# Reshaping a nanobody against a bacterial response regulator

The target, a response regulator from Gammaproteobacteria (possibly just one domain of it): MRVLLVEDDPLLGEGVSHTLSREGMSSEWLKEGGNVVASLKHSSFDVLVLDLGLPDMDGIEVLNALRRQGHTLPVLILTARDDISDRVRGLDSGADDYLVKPFDIAELVARLRAWCDVTPVRSAVACRLDLSALIRQGAV

The starting binder, a 115-residue nanobody: QVQLQESGGGLVQPGGSLRLSCAASGSISSFYLMGWYRQPPGKQREWVATINKGGRTSYADSVKGRFAISRDNAKNTVYLQMNDLKPEDTAVYYCNASERGRNSWGQGTQVTVSS

Computed backbone of the complex, before any changes:
Amino acid sequence: MRVLLVEDDPLLGEGVSHTLSREGMSSEWLKEGGNVVASLKHSSFDVLVLDLGLPDMDGIEVLNALRRQGHTLPVLILTARDDISDRVRGLDSGADDYLVKPFDIAELVARLRAWCDVTPVRSAVACRLDLSALIRQGAV
Amino acid sequence: QVQLQESGGGLVQPGGSLRLSCAASGSISSFYLMGWYRQPPGKQREWVATINKGGRTSYADSVKGRFAISRDNAKNTVYLQMNDLKPEDTAVYYCNASERGRNSWGQGTQVTVSS
């Protein structure tokens, strides 16, 4: 699994990146929202982990921009608790899940694995295809 | 819409056991993740355990070795077996189910561990 992590807190970003690596995932870590769309064009990712409180822009604006450009990859939002009522409604418009800070990094890993851990022989490509098939079948 | 209903909460002595159930109104086989969260009195809701579609389980450090999550797809039910209960396990326990684009929560069941 390749993870795009967008998080400006150096301790949280480093902790998540190290934990993902220990769990057999690769990640690219960005500290600003402005580079997200360019990174998605340059490299293939299985999932985006996106902090709403970025230094350069609102993380919801990043999400809306990538969805308008046709990116359908799963997005997990990281959010402060006081943002949850208004910003979580964005789940209906583009996000797939969220975690409220502070959160257990083991919980984040469990959620990311669950998106791709369908069978023991599946590859990253097969994992991505399964998620897309569930969405296209209108499971909602 | 899938609805979740927790049951099995109650009052128990320290060292005791309880089994919580989370019954779904529809099939749970499509959810990529189901789990249990708890909200202790006056505190934020916290993660307890998750089980994925393939049966992989994960636990918070505070409950490892004492709690066990399981699922029964035929009964559309997720369970939390809680052993060696402690006063700090007192909380409202919530069931959660996730599928892409949708996240469902139950109403909660009270667990009280009184010394």

The site centres on a helical stretch of the target, where small Ala110 and Ala114 lie among charged Glu107, Arg111, Arg113 and Asp117 and bulky Trp115. Target Asp96 and Asp97 form an acidic patch alongside. The nanobody meets this surface with its three binding loops, CDR1 to CDR3, and its framework residues Tyr37 and Trp47.

Every structure and binding outcome here is computed rather than measured. Numbering runs sequentially along each chain, without an antibody scheme, and residues belong to the binder unless marked as the target's. Each design modifies the running best, initially the starting nanobody.

## Design 1: L33Y/S98M

Q: Leu33 in CDR1 rests against target Arg111 and Ala114, and Ser98 in CDR3 hydrogen-bonds to that arginine. Does L33Y/S98M leave the target bound more firmly?

A: No, far less firmly, the prediction says. No reliable pose emerges, so contacts cannot explain the drop. Methionine cannot replace serine's hydroxyl, but neither swap can be blamed alone.

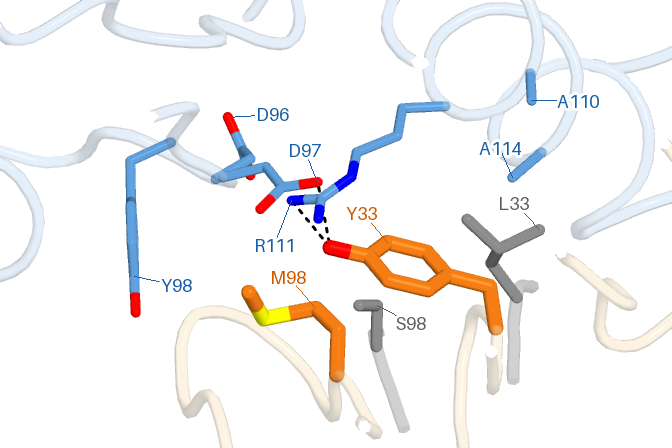
L33Y/S98M near target Asp97, Arg111 and Ala114, with old side chains in gray, new ones in orange and target residues in blue. These views use one predicted model apiece and draw its polar contacts as dashes; the discussion ignores those that don't recur across predictions.

## Design 2: Y32T/R100H

Q: Tyr32 in CDR1 hydrogen-bonds to target Asp97 and Trp115 and leans on target Ala114 and Trp115. Arg100 in CDR3 forms a salt bridge with target Asp96. Is Y32T/R100H harmful or helpful?

A: Very harmful to predicted binding, and the nanobody's placement becomes uncertain. Threonine's short reach and histidine's usually neutral ring may be poor substitutes here.

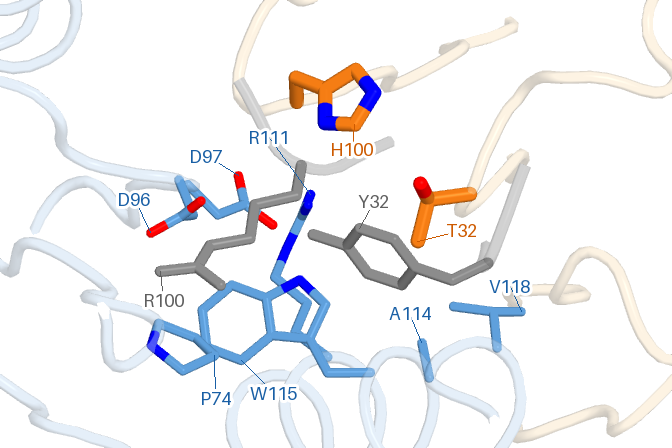
Y32T/R100H beside target Asp96, Asp97 and Trp115.

## Design 3: T50E/R56G/S58T/R100Y

Q: In CDR2, Thr50 and Ser58 graze target Ala110, while Arg56 lies against target Arg113 and pairs with target Asp117. Arg100 pairs with target Asp96. Would T50E/R56G/S58T/R100Y disrupt binding?

A: Yes, modelled binding is badly disrupted, with no dependable pose. Removing the salt bridges while placing a charge beside a nonpolar alanine is a plausible cause.

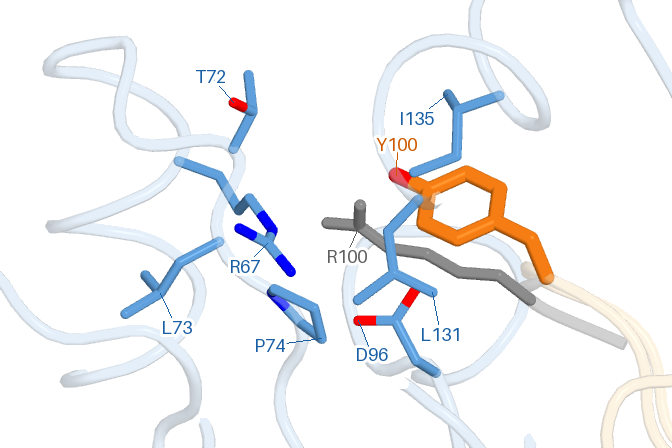
R100Y laid onto the earlier pose, near target Pro74 and Asp96.

## Design 4: Y32F/L33F/G54E/R100K

Q: Tyr32 hydrogen-bonds to target Asp97 and Trp115, Leu33 touches target Arg111 and Ala114, and Arg100 pairs with target Asp96. Gly54 in CDR2 has no lasting contact. How does Y32F/L33F/G54E/R100K fare?

A: Predicted binding is severely impaired, and the pose is unresolved. Losing tyrosine's hydroxyl might contribute, though any of the swaps could be responsible.

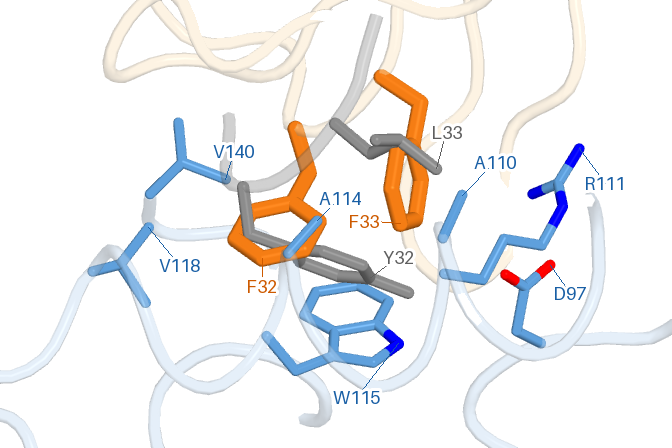
Y32F/L33F near target Asp97, Arg111, Ala114 and Trp115.

## Design 5: L33Y/N52L/S58Y/S98M

Q: Leu33 and Ser98 both contact target Arg111. In CDR2, Asn52 touches target Ala114 and hydrogen-bonds to target Asp117, while Ser58 skims target Ala110. What does L33Y/N52L/S58Y/S98M do to binding?

A: It enhances predicted binding and becomes the running best. The pose shifts, and Tyr33 hydrogen-bonds to target Asp97 and Arg111. Leu52 lies across target Arg113, Ala114 and Asp117, Tyr58 covers target Ala110 and Arg113, and Met98 meets target Asp97.

Elsewhere, Thr50 settles against target Ala110 and Asn103 against target Tyr98, while Tyr32 leaves target Ala114 and Arg56 loses its salt bridge.

L33Y/S98M fares badly alone, so adding N52L/S58Y changes the result. The likely reason is that alanines leave room for larger side chains to bury nonpolar surface against the helix.

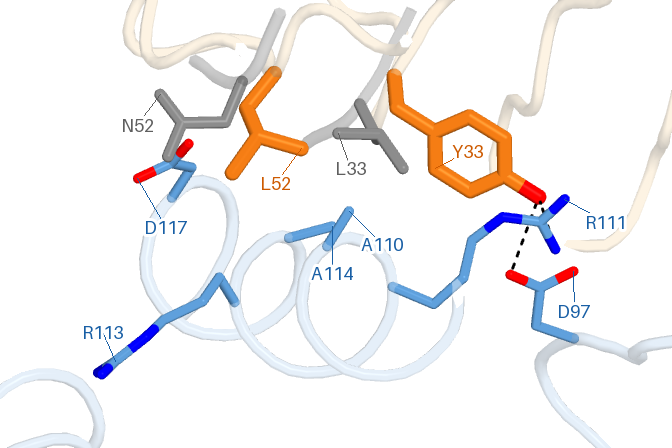
L33Y/N52L among target Asp97, Arg111, Arg113, Ala114 and Asp117.

## Design 6: Y32I/T50I/L52Y/N103F

Q: Tyr32 now sits on target Trp115 and Val118, Thr50 on target Ala110, and Leu52 around target Ala114. Asn103 in CDR3 hydrogen-bonds to target Tyr98. True or false: Y32I/T50I/L52Y/N103F strengthens binding.

A: False; predicted binding gets much weaker, with no trustworthy pose. Extra bulk at binder positions 50 and 52 may crowd the helix.

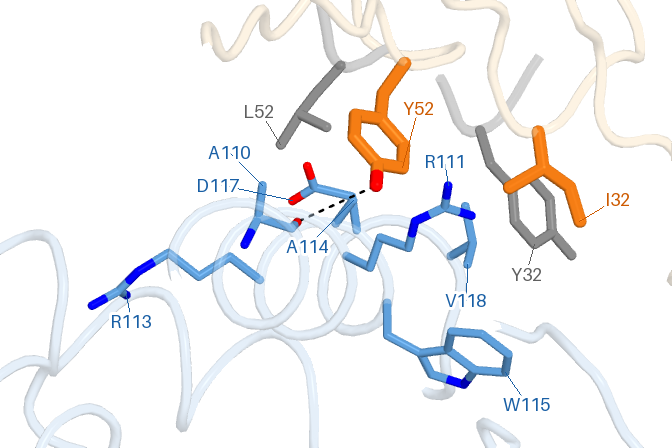
Y32I/L52Y beside target Arg113, Ala114, Trp115 and Val118.

## Design 7: Y32M/Y33R/N96R/N103Y

Q: Tyr32 touches target Trp115 and Val118, and Tyr33 hydrogen-bonds to target Asp97 and Arg111. In CDR3, Asn96 brushes that arginine and Asn103 contacts target Tyr98. Does Y32M/Y33R/N96R/N103Y give a firmer hold?

A: No, the expected hold is far looser, and no clear pose forms. The new arginines could be repelled by target Arg111.

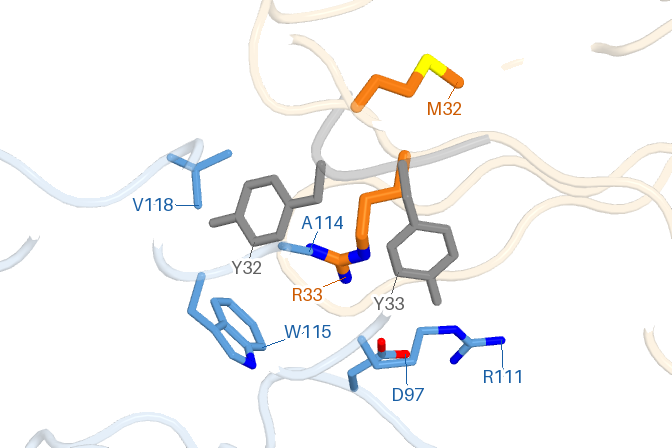
Y32M/Y33R laid onto the earlier pose, near target Asp97, Arg111 and Trp115.

## Design 8: K53R/G54N/R56G/N103H

Q: In CDR2, Lys53 grazes target Asp117 and Val118, Gly54 has a backbone hydrogen bond with that aspartate, and Arg56 sits near target Arg113. Asn103 hydrogen-bonds to target Tyr98. Does K53R/G54N/R56G/N103H harm or help?

A: It apparently helps predicted binding, and these swaps carry forward. Arg53 and Asn54 press against target Asp117, and the backbone bond survives. His103 hydrogen-bonds to target Asp97 while resting on target Tyr98, and Gly101 gains a backbone-to-backbone bond with target Asp96.

Gly56 makes no lasting contact, but losing the arginine probably eases repulsion from target Arg113. The credit belongs to the group.

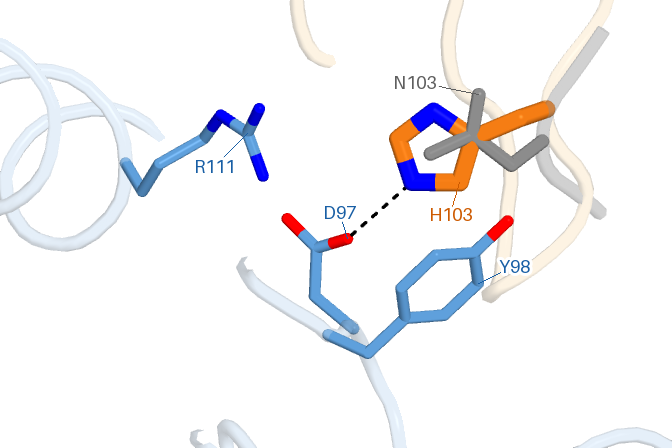
N103H beside target Asp97, Tyr98 and Arg111.

## Design 9: Y32I/L52Y

Q: Tyr32 lies against target Trp115 and Val118, and Leu52 against target Arg113 and Ala114. Would Y32I/L52Y disrupt binding?

A: Yes, predicted binding falls sharply, leaving the pose uncertain. This pair, also present in design 6, is therefore damaging by itself. Tyrosine may overfill leucine's space, or branched isoleucine may fit poorly against the target's tryptophan.

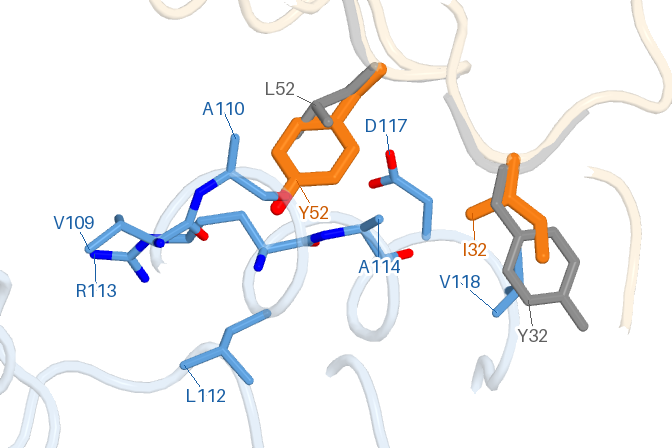
Y32I/L52Y laid onto the earlier pose, near target Arg113, Ala114 and Val118.

## Design 10: Y32R/L52F/N54S/Y58W

Q: Tyr32 contacts target Trp115 and Val118, and Asn54 contacts target Asp117. Leu52 and Tyr58 together cover target Ala110, Arg113 and Ala114. What is the outcome of Y32R/L52F/N54S/Y58W?

A: Greatly impaired binding is predicted, without a convincing pose. A charge on the nonpolar patch and oversized rings against the helix are both suspects.

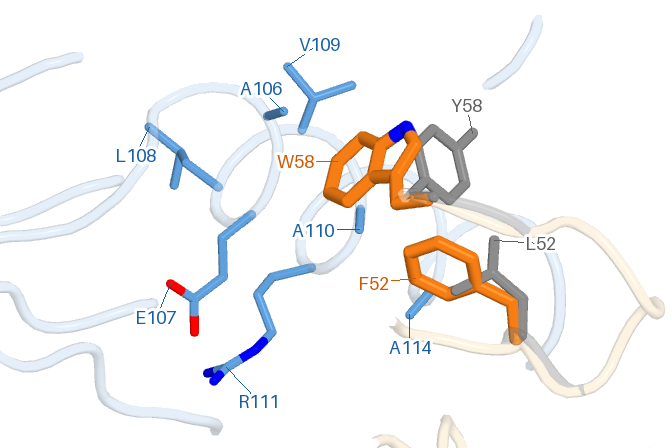
L52F/Y58W laid onto the earlier pose, near target Ala106, Ala110 and Ala114.

## Design 11: Y32W/N54K

Q: Tyr32 rests on target Trp115 and Val118, while Asn54 touches target Asp117 and shares a backbone hydrogen bond with it. What follows from Y32W/N54K?

A: Enhanced predicted binding, and a new running best. Trp32 and Lys54 keep the same partners, and Arg53 now leans on target Val118. Tryptophan's broader ring plausibly buries more nonpolar surface, while lysine brings a positive charge near the target's aspartate. Their contributions cannot be separated.

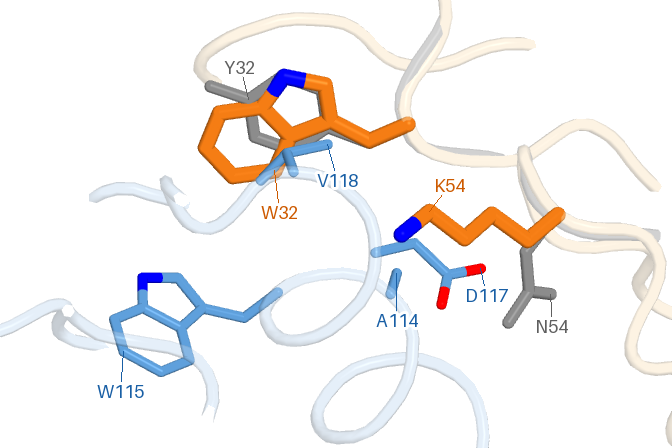
Y32W/N54K beside target Trp115, Asp117 and Val118.

## Design 12: W32L/K54N/M98N/E99R

Q: Trp32 covers target Trp115 and Val118, Lys54 holds target Asp117, and Met98 touches target Asp97. Glu99 in CDR3 has no regular partner. True or false: W32L/K54N/M98N/E99R strengthens binding.

A: False; computed binding gets weaker. Leu32 touches target Ala114, Trp115 and Val118, Asn98 hydrogen-bonds to target Asp97, and Arg99 stays unengaged. Asn54 lacks the backbone bond and Arg53 leaves target Val118. The new contacts seemingly fail to repay these losses and that of methionine's packing.

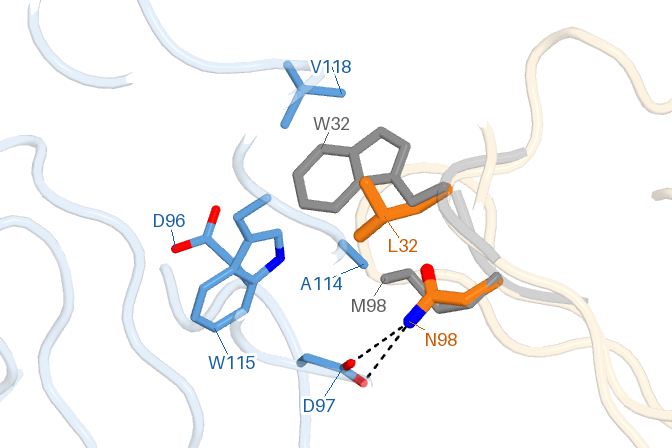
W32L/M98N near target Asp97, Ala114, Trp115 and Val118.

## Design 13: Y33A/R53A/R100K/H103V

Q: Tyr33 hydrogen-bonds to target Asp97 and Arg111, and His103 to the same aspartate. Arg53 touches target Val118, and Arg100 now only brushes target Asp96. Is the target held more firmly with Y33A/R53A/R100K/H103V?

A: No, far less firmly in the prediction, with no settled pose. Alanine and valine cannot make those side-chain hydrogen bonds, which probably contributes.

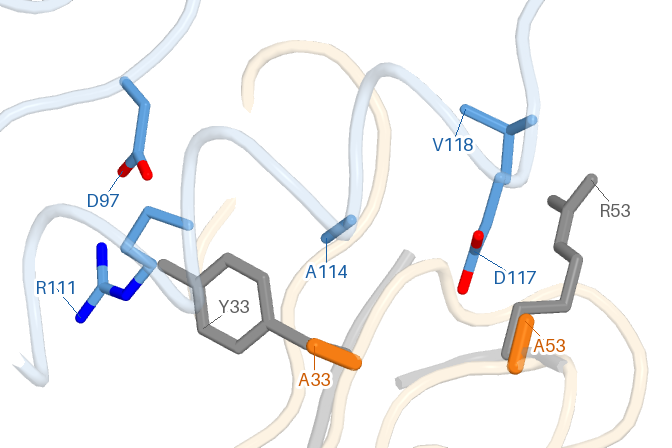
Y33A/R53A near target Asp97, Arg111 and Val118.

## Design 14: L52I/R53Y/Y58F/Y59F

Q: Leu52 and Tyr58 cover target Ala110, Arg113 and Ala114, and Arg53 meets target Val118. Tyr59, also in CDR2, makes no consistent contact. Is L52I/R53Y/Y58F/Y59F harmful or helpful?

A: Very harmful to modelled binding. Apart from R53Y the swaps look conservative, and without a reliable pose the cause remains unclear.

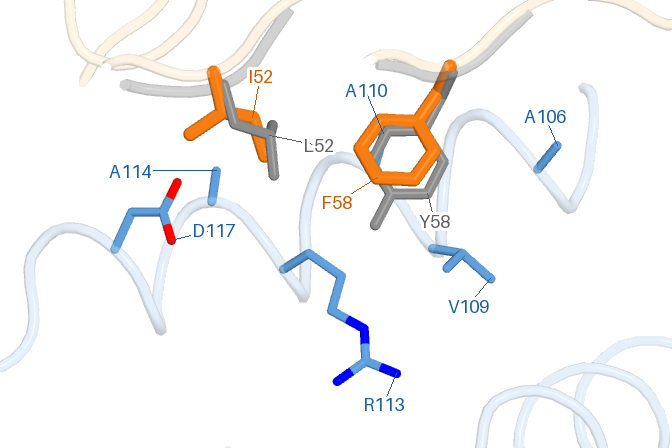
L52I/Y58F laid onto the earlier pose, near target Ala110, Arg113 and Ala114.

## Design 15: W32A/T50S/R53Y/M98F

Q: Trp32 touches target Trp115 and shares target Val118 with Arg53. Thr50 meets target Ala110, and Met98 meets target Asp97. Would W32A/T50S/R53Y/M98F disrupt binding?

A: Yes, predicted binding suffers badly. Ala32 and Ser50 scarcely reach the helix, although Tyr53 and Leu52 contact target Asp117 and Phe98 contacts target Asp97. Tyr33 stops packing against target Asp97, and Gly101 loses its backbone bond. The smaller side chains likely leave gaps.

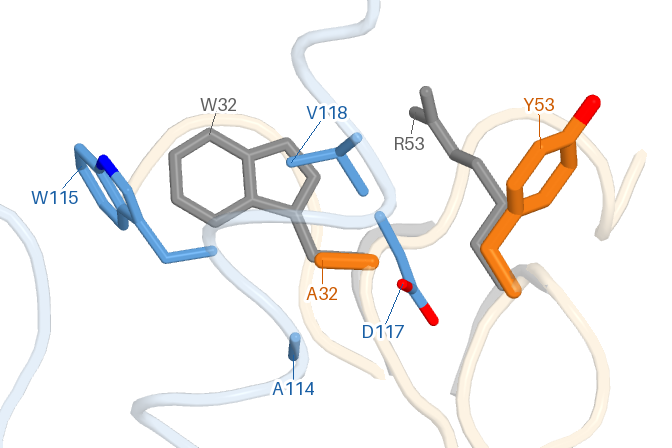
W32A/R53Y beside target Trp115, Asp117 and Val118.

## Design 16: W32Y/L52N/R53K/K54G

Q: Trp32, Leu52, Arg53 and Lys54 together grip the target helix from Arg113 to Val118. How does W32Y/L52N/R53K/K54G, which restores their starting identities, fare?

A: Predicted binding is impaired. Asn52 regains its hydrogen bond to target Asp117 but leaves target Arg113. Tyr32 keeps only target Trp115, Lys53 disengages, and Gly54 merely grazes target Asp117. Broad packing seems worth more than the recovered bond.

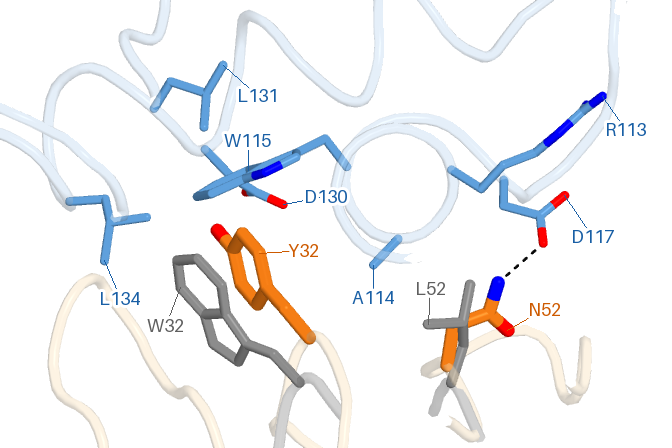
W32Y/L52N near target Arg113, Ala114, Trp115 and Asp117.

## Design 17: F31L/W32L/K54N/E99R

Q: Phe31 in CDR1 and Glu99 have no stable partners. Trp32 covers target Trp115 and Val118, and Lys54 holds target Asp117. What is the consequence of F31L/W32L/K54N/E99R?

A: Predicted binding is essentially unaltered, so the running best stays. Leu31 and Arg99 remain unengaged, Leu32 and Asn54 only skim the helix, Arg53 leaves target Val118, and Gly101 loses its backbone bond. These thinner contacts do not explain the tie.

Design 12 has M98N in place of F31L and fares worse, which hints that Met98 matters.

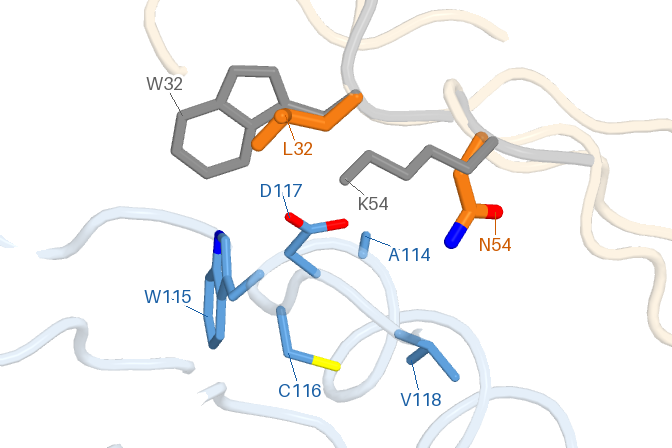
W32L/K54N beside target Ala114, Trp115, Cys116 and Val118.

## Design 18: Y33Q/R53N/G101K/H103L

Q: Tyr33 and His103 hydrogen-bond to target Asp97, and Tyr33 also to target Arg111. Arg53 touches target Val118, and Gly101 in CDR3 bonds to the backbone of target Asp96. True or false: Y33Q/R53N/G101K/H103L strengthens binding.

A: False; expected binding gets far weaker. Gln33, Asn53 and Lys101 make only glancing contacts, while Leu103 still rests on target Tyr98. Losing the hydrogen bonds around the acidic patch is the likely cost.

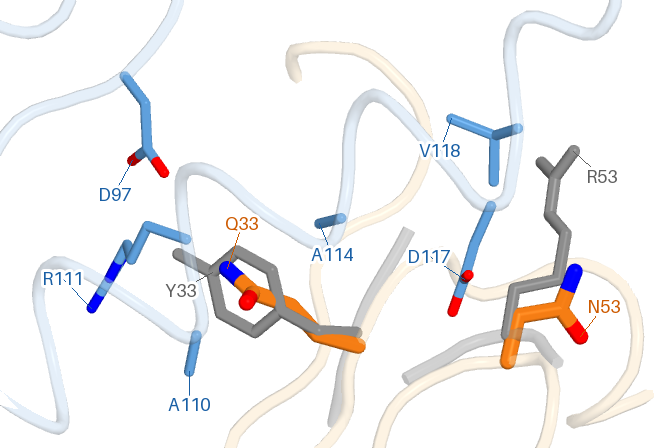
Y33Q/R53N near target Asp97, Arg111, Asp117 and Val118.

## The overall best

Design 11 is the overall best, with a confidently modelled interface and far better predicted binding than the start. It carries Y32W/L33Y/N52L/K53R/G54K/R56G/S58Y/S98M/N103H.

Its sequence: QVQLQESGGGLVQPGGSLRLSCAASGSISSFWYMGWYRQPPGKQREWVATILRKGGTYYADSVKGRFAISRDNAKNTVYLQMNDLKPEDTAVYYCNAMERGRHSWGQGTQVTVSS

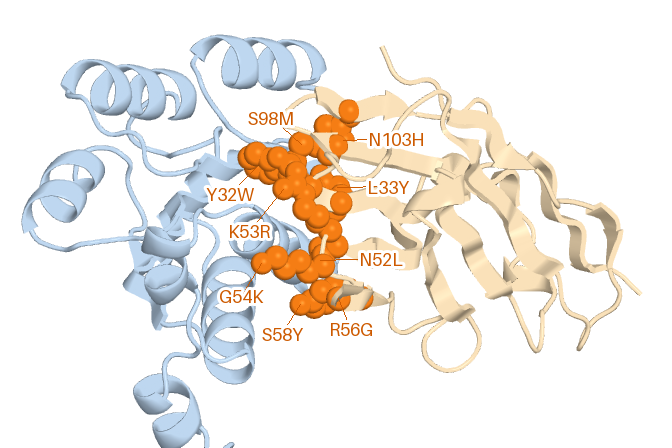
The final complex, with the target in pale blue, the binder in pale orange and side chains that differ from the start as orange spheres.

## What this target wants

Along the helix, the predictions favor snug packing: Thr50, Leu52 and Tyr58 over target Ala110, Arg113 and Ala114, and a large nonpolar residue such as Trp32 on target Trp115 and Val118. Long, positive Arg53 and Lys54 suit the region around target Asp117 and Val118, though one design loosens this end without a clear penalty.

At the acidic patch, they favor hydrogen-bonding rings: Tyr33 bridging target Asp97 and Arg111, and His103 bonding to target Asp97 while resting on target Tyr98. Met98 adds packing, and Gly101 a backbone bond. In the unchanged framework, Tyr37 bonds to target Glu107 and Arg111, Gln44 bonds to target Arg81, and Trp47 covers target Asp104, Ala106 and Glu107.

The predictions disfavor designs that put an aromatic ring at binder position 52, shrink position 32 to alanine or threonine, or give up Tyr33. A positive charge beside target Arg113 also looks worth avoiding. All of these lessons come from grouped swaps, and a swap's predicted value can depend heavily on the others made with it.